The target was the spore protein YabP from Clostridia, with the sequence: MADGQHQLSIINREKLVISGVLQVLNYDEEEILLETTLGYLVIKGSNFNISNLSLETGNLELSGRVNNLSYSEGKGARGKGLMQRLFK

The starting minibinder had the sequence: EKYLEKVEFDDITLYIGDDRMRVEADGKTYELRKVDSYISDSGTLVTIFEDIKDTGVEMHVFKFKNGKSVYLYIWKENGKRKAKVYHAR

Computed backbone of the complex, before any changes:
Amino acid sequence: MADGQHQLSIINREKLVISGVLQVLNYDEEEILLETTLGYLVIKGSNFNISNLSLETGNLELSGRVNNLSYSEGKGARGKGLMQRLFK
Amino acid sequence: EKYLEKVEFDDITLYIGDDRMRVEADGKTYELRKVDSYISDSGTLVTIFEDIKDTGVEMHVFKFKNGKSVYLYIWKENGKRKAKVYHAR
Repeated sequence: MADGQHQLSIINREKLVISGVLQVLNYDEEEILLETTLGYLVIKGSNFNISNLSLETGNLELSGRVNNLSYSEGKGARGKGLMQRLFK
Repeated sequence: EKYLEKVEFDDITLYIGDDRMRVEADGKTYELRKVDSYISDSGTLVTIFEDIKDTGVEMHVFKFKNGKSVYLYIWKENGKRKAKVYHAR
């Protein structure tokens, strides 16, 4: 049961509540890149604003208009090495 | 000390140099050093600063292609990691 802690809720296409968040890897008004317990999550849209973030509990609340969400492979790689591959 | 940029918010002030950052918050001062920097696929420059003392204080700087910046301040409080996001004017 510990493995499935990542959840994502989209409310009115303008608020996201996300759990299982390990780190924020990129943040701008049109794109959020997160490391989650289930892989890397890219969220695209507009006017993104992180309204609440707890790395202690792995929870993130995000406002903004959501256009697209996609996951990338996170095959057990950890830390800066994986981040470098995603951003190169 | 020589800093390239000063950024002020209501409850925190940042003095930003090439390889270092000074953070002033609630009467405390933290000296951070740059530990990583990279450009994302979207063109955002991400720079990570960590306290030179082992306190757990971090600052992640996201500088967008349009020139706007967002600062992610991370600290520990009673063993818990806390974070606050600051949007530059």

All structures and effects on binding described here were computed by a model, and none was measured.

The first design, Y38->M + A83->L, came out behind the starting binder in the prediction. The mutations lay on binder strands 4 and 8, but neither version could be placed reliably on the target, so no contact explained the difference.

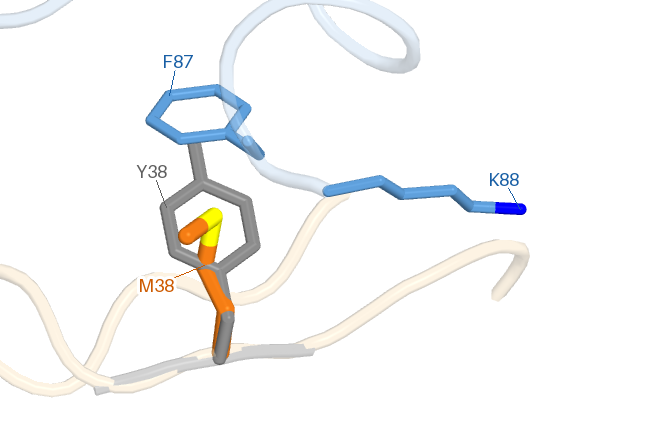
Y38->M near target F87 and K88, with the old binder laid onto the new pose (old side chain gray, new one orange, target residues blue). Throughout, dashed lines are the polar contacts of just the one model drawn; the description keeps to bonds found in a majority of the models.

K68->D + R81->V, on strands 7 and 8, was also predicted to weaken binding. Both mutations removed positive charge, but the binding mode remained uncertain, and the starting sequence stayed as the baseline.

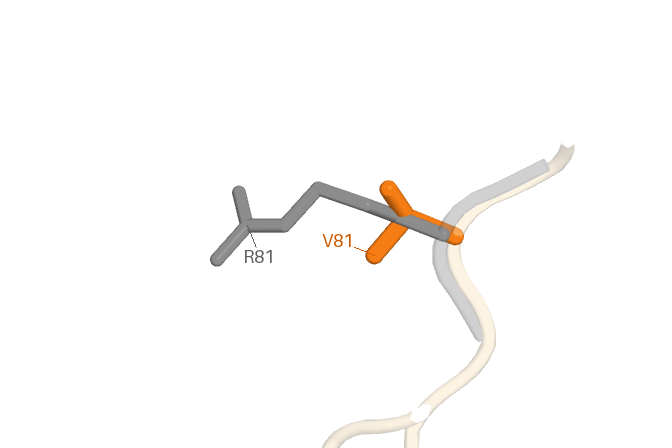
R81->V, with the old binder laid onto the new pose and no target residue close enough to draw.

With I39->R + D41->F, predicted affinity rose sharply. The binder now took up a defined position, with its loop residue F41 against target L86 and F87, while R39 on strand 4 only grazed target M83. An aromatic ring plausibly suited this hydrophobic patch better than a carboxylate. Both mutations entered the baseline.

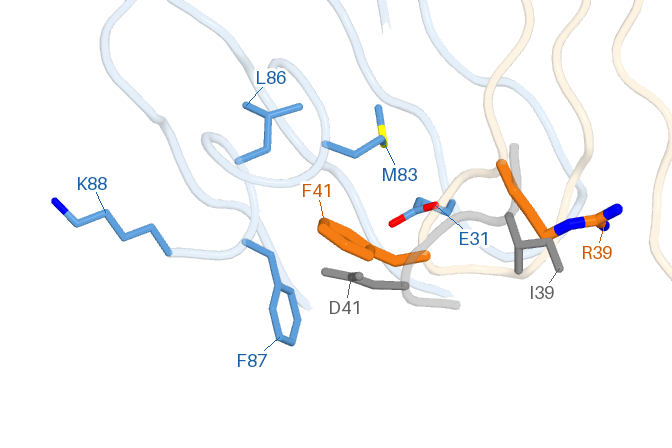
I39->R + D41->F with target E31, M83, L86, F87 and K88.

The reversion F41->D made the modelled interaction much weaker. Without the ring that had rested on target L86 and F87, the binder had no dependable placement. R39 alone was therefore insufficient in this background, and F41 was kept.

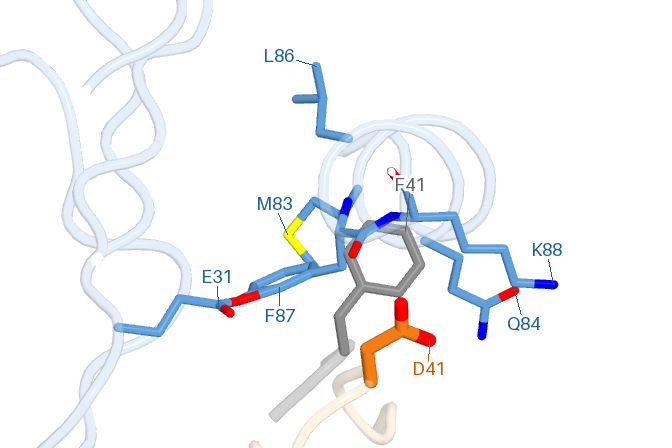
F41->D with target residues including E31, L86 and F87.

K82->Q, on strand 8, was predicted to strengthen binding greatly and was carried forward. The lysine had formed a salt bridge with target E56, whereas glutamine both hydrogen-bonded to that residue and packed against it. Binder R81 also gained contact with target L55, although binder F41 lost target L86. A closer fit along strand 8 may have outweighed the charge pair.

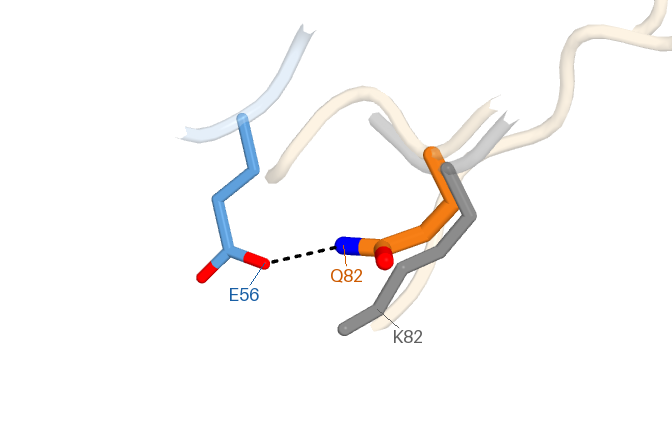
K82->Q beside target E56.

The design E50->D + V70->L fell far behind this new baseline in the prediction. Binder E50, on strand 5, had only brushed target R78, while V70, on strand 7, had packed against target Y27. Afterwards the model found no reliable arrangement. Leucine may have fitted poorly against the tyrosine, but its effect was not isolated.

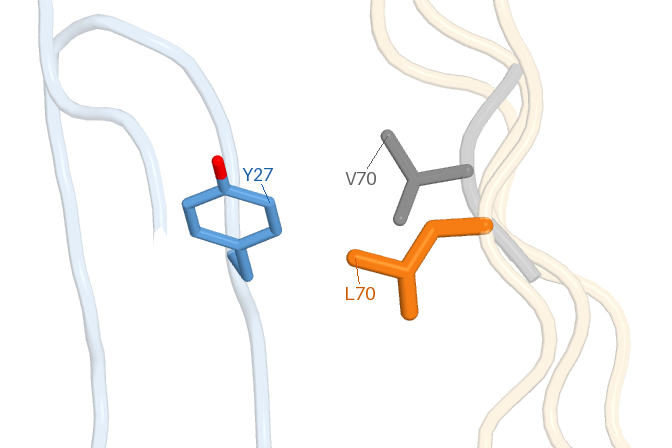
V70->L beside target Y27.

R39->W + F41->N left predicted affinity about the same and was not adopted. In the baseline, binder R39 and F41 made only glancing contact with target M83 and E31, respectively. The tryptophan found no steady partner, while the asparagine packed against target F87 and hydrogen-bonded to its backbone. That gain may have offset the lost contact between binder Y38 and target G79.

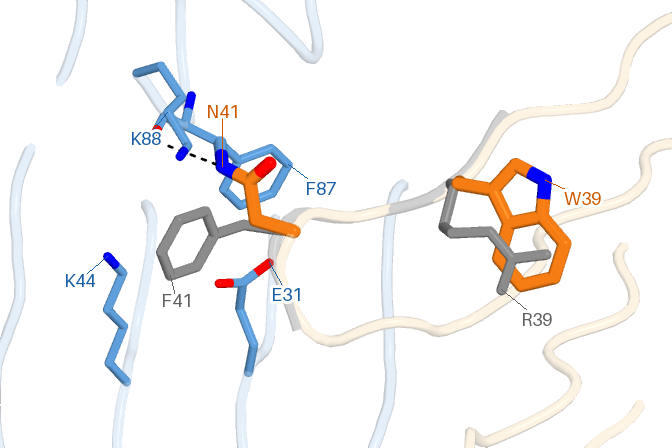
R39->W + F41->N with target E31, K44, F87 and K88.

A binder carrying V70->K + I74->H on strand 7 was less likely to bind, by the model. K70 still lay against target Y27 and added a hydrogen bond to it, while H74 exchanged packing on target L55 for a hydrogen bond to target Q23. Despite further gains elsewhere, binder F64 and K68 lost target E29, and binder A83 lost target L53. The new polar contacts apparently did not repay these losses.

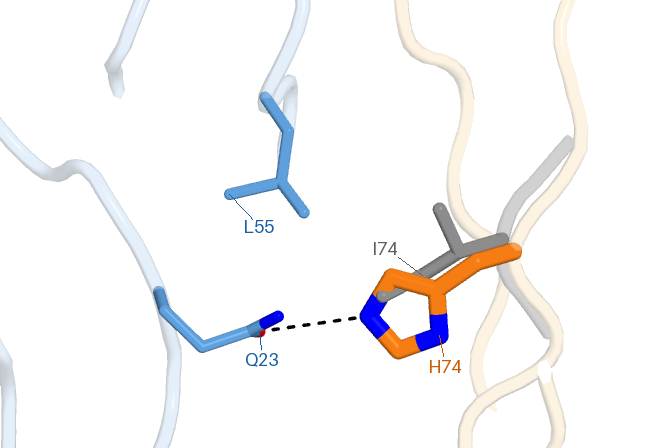
I74->H with target Q23 and L55.

Predicted affinity fell steeply with K68->F + V70->I. Binder K68 had formed a salt bridge with target E29, and V70 had rested on target Y27, but the mutant could not be positioned with confidence. Either the missing charge or the added bulk on strand 7 could have been responsible.

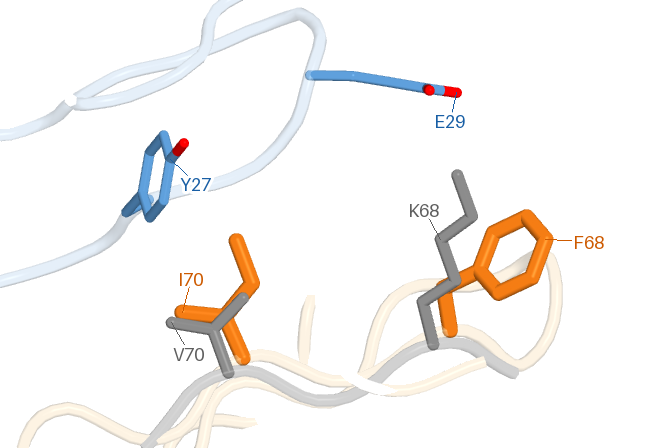
K68->F + V70->I with target Y27 and E29.

Y38->E + S42->T was likewise predicted to weaken binding severely, leaving the binding mode unresolved. Binder Y38 had hydrogen-bonded to the backbone of target L25 and packed against G79 and M83, while the binder's loop residue S42 had hydrogen-bonded to target D28 and E31. Glutamate would replace the ring's packing poorly, and threonine's methyl group might crowd the loop, though the two effects could not be separated.

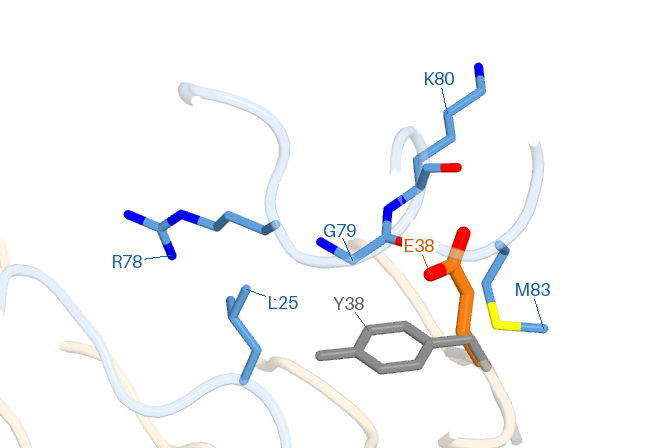
Y38->E laid onto the earlier design's pose, with target residues including L25, G79 and M83.

F41->D + F64->N came out ahead in the prediction and became the baseline. Where F41 had only skimmed target E31, D41 formed a salt bridge with target K44 and packed against F87, despite the like charge of E31 nearby. On strand 6, F64 had covered target Y27, D28 and E29, whereas N64 scarcely reached D28. Binder K65 gained a salt bridge with target E30, while binder K68, V85 and H87 lost contacts with target E29, L53 and N49, respectively. Since F41->D had earlier been very unfavorable, its effect probably depended on context, which now included binder Q82 and N64.

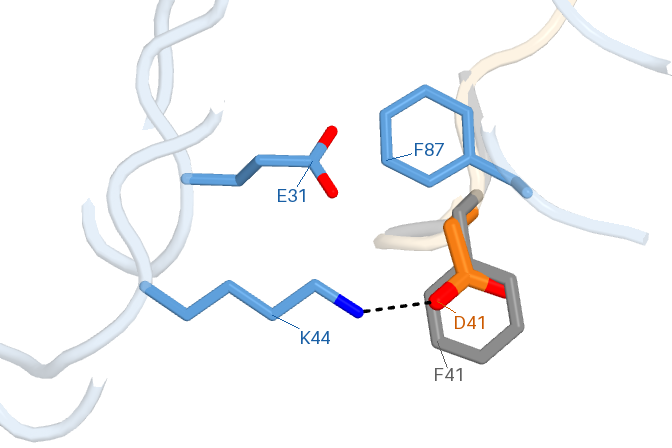
F41->D with target E31, K44 and F87.

The modelled interaction was essentially unchanged by Y38->V + D41->W, and the baseline stood. Valine lacked the tyrosine's hydrogen bond to target L25 but packed against target M83, Q84 and F87. Tryptophan gave up the salt bridge to target K44 and lay against target E31, V42 and F87. This packing, with new hydrogen bonds from binder D36 and S37 to target Q84, seemed to compensate.

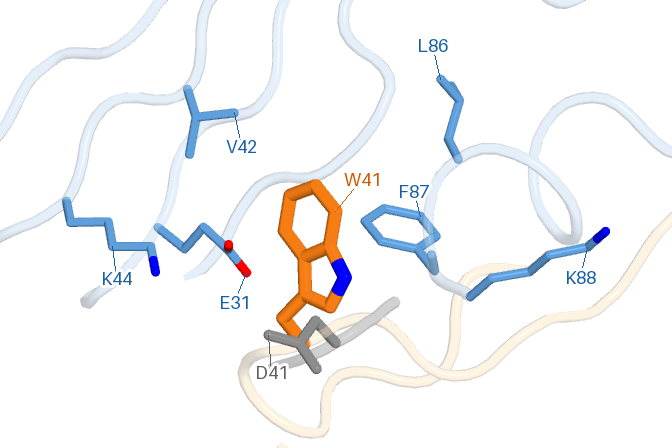
D41->W with target residues including E31, V42, K44 and F87.

A83->F made binding far less likely, by the model. The alanine on strand 8 had nestled against target L53 and L55, and with phenylalanine no trustworthy placement emerged. Although the site was hydrophobic, it probably lacked room for a ring.

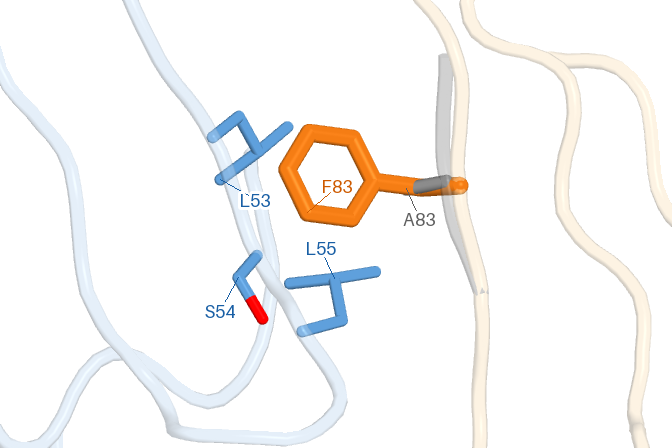
A83->F laid onto the earlier design's pose, with target L53, S54 and L55.

R81->Y, on the same strand, caused a large fall in predicted affinity. The arginine had hydrogen-bonded to the backbone of target L22, packed against L55 and paired backbone to backbone with E56. Tyrosine made only marginal contact with target E56 and R85, and binder Y38 shifted from target G79 and M83 to R78, suggesting a wider disturbance.

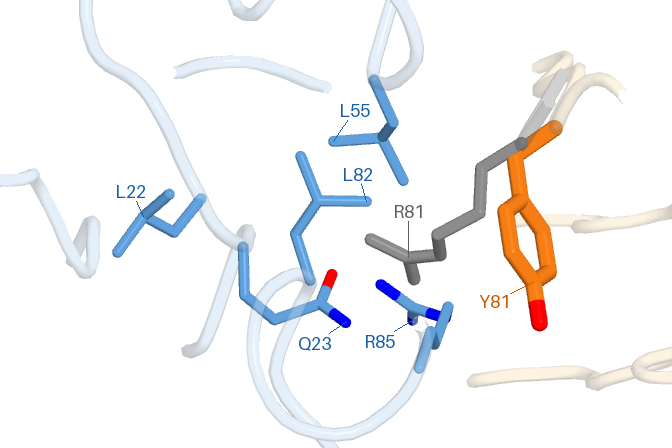
R81->Y with target L22, Q23, L55, L82 and R85.

R81->F also came out far behind in the prediction. Its backbone still hydrogen-bonded to target E56, but the contacts with target L22 and L55 disappeared, and binder D41 lost target K44 and F87. The backbone bond alone was apparently not enough.

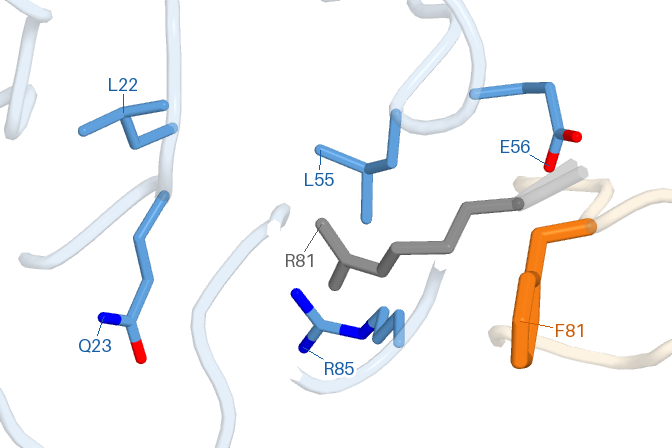
R81->F with target L22, Q23, L55, E56 and R85.

H60->R, on strand 6, made no appreciable difference to predicted binding and was not retained. Histidine had hardly reached target Q23 and V24, whereas arginine packed against Q23 and hydrogen-bonded to the V24 backbone. Binder L72 and K80 gained contacts too, while binder Y38 lost target G79. The contacts did not explain why these additions brought no benefit.

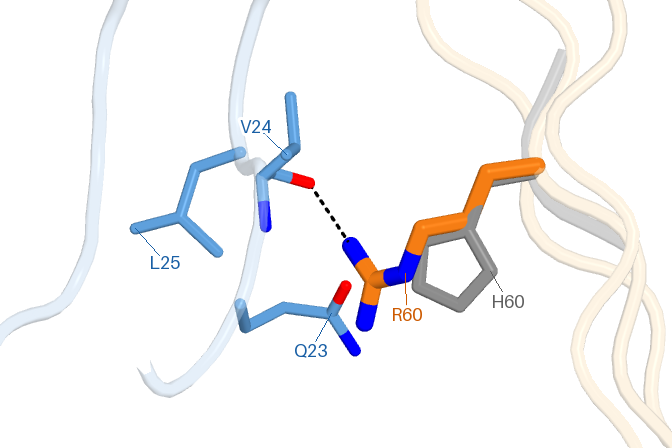
H60->R with target Q23, V24 and L25.

With R81->W, the modelled interaction became much weaker. Tryptophan kept a backbone hydrogen bond to target E56 and packed against E56 and R85, but lost target L22 and L55, while binder Y38 left target G79 and M83. Like the other rings, it seemed unable to match arginine's flexible stem and hydrogen-bonding tip.

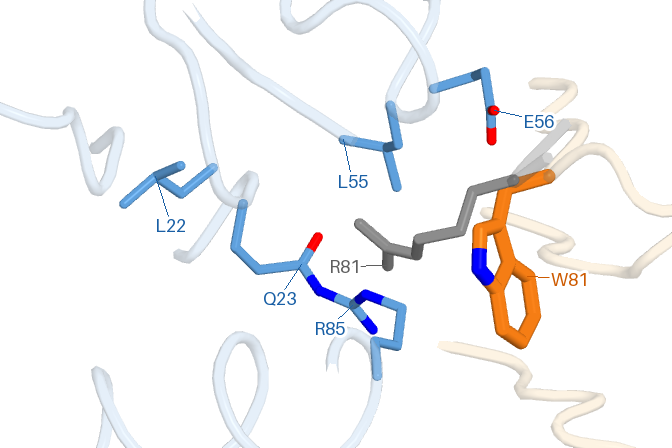
R81->W with target L22, Q23, L55, E56 and R85.

The best design overall carried I39->R + F64->N + K82->Q, with position 41 restored to aspartate. It had a confidently modelled interface and came out far ahead of the start in the prediction. Its sequence was: EKYLEKVEFDDITLYIGDDRMRVEADGKTYELRKVDSYRSDSGTLVTIFEDIKDTGVEMHVFKNKNGKSVYLYIWKENGKRQAKVYHAR

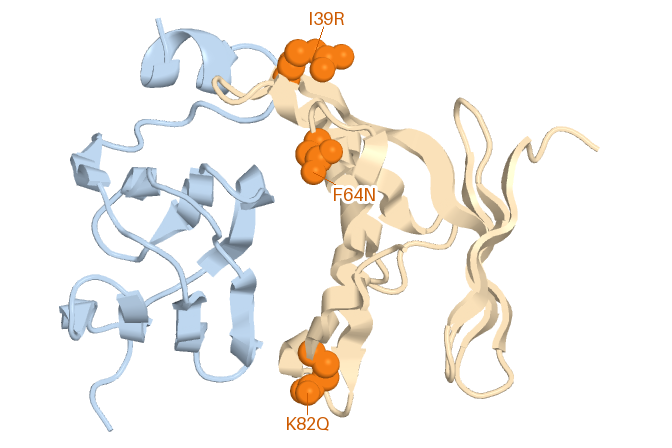
The whole final complex, with the target pale blue, the binder pale orange and side chains that differ from the start as orange spheres.

Against this target, the predictions favored a close fit between binder strand 8 and target L53, L55 and E56. Single mutations gave the clearest evidence here: arginine rather than an aromatic residue at binder position 81, reaching the backbone of target L22; glutamine rather than lysine at 82; and a small alanine rather than a bulky ring at 83. Hydrophobic packing extended this surface, with binder I74 on target L55 and binder F62 and V70 on target Y27. Every replacement of V70 or I74 lowered predicted affinity, although always alongside another mutation.

Elsewhere, the favored design used small hydroxyl side chains, with binder S40 bonding to target N26 and binder S42 and T44 to target D28, and paired binder K65 with target E30. Binder position 38 appeared to suit a side chain able to pack against target M83. Position 41 could accommodate aromatic, polar or acidic residues near target F87, depending on the surrounding sequence. The predictions thus favored keeping these polar partners, avoiding aromatic rings at binder positions 81 and 83, and being cautious about trading snug hydrophobic packing on strand 7 for extra hydrogen bonds.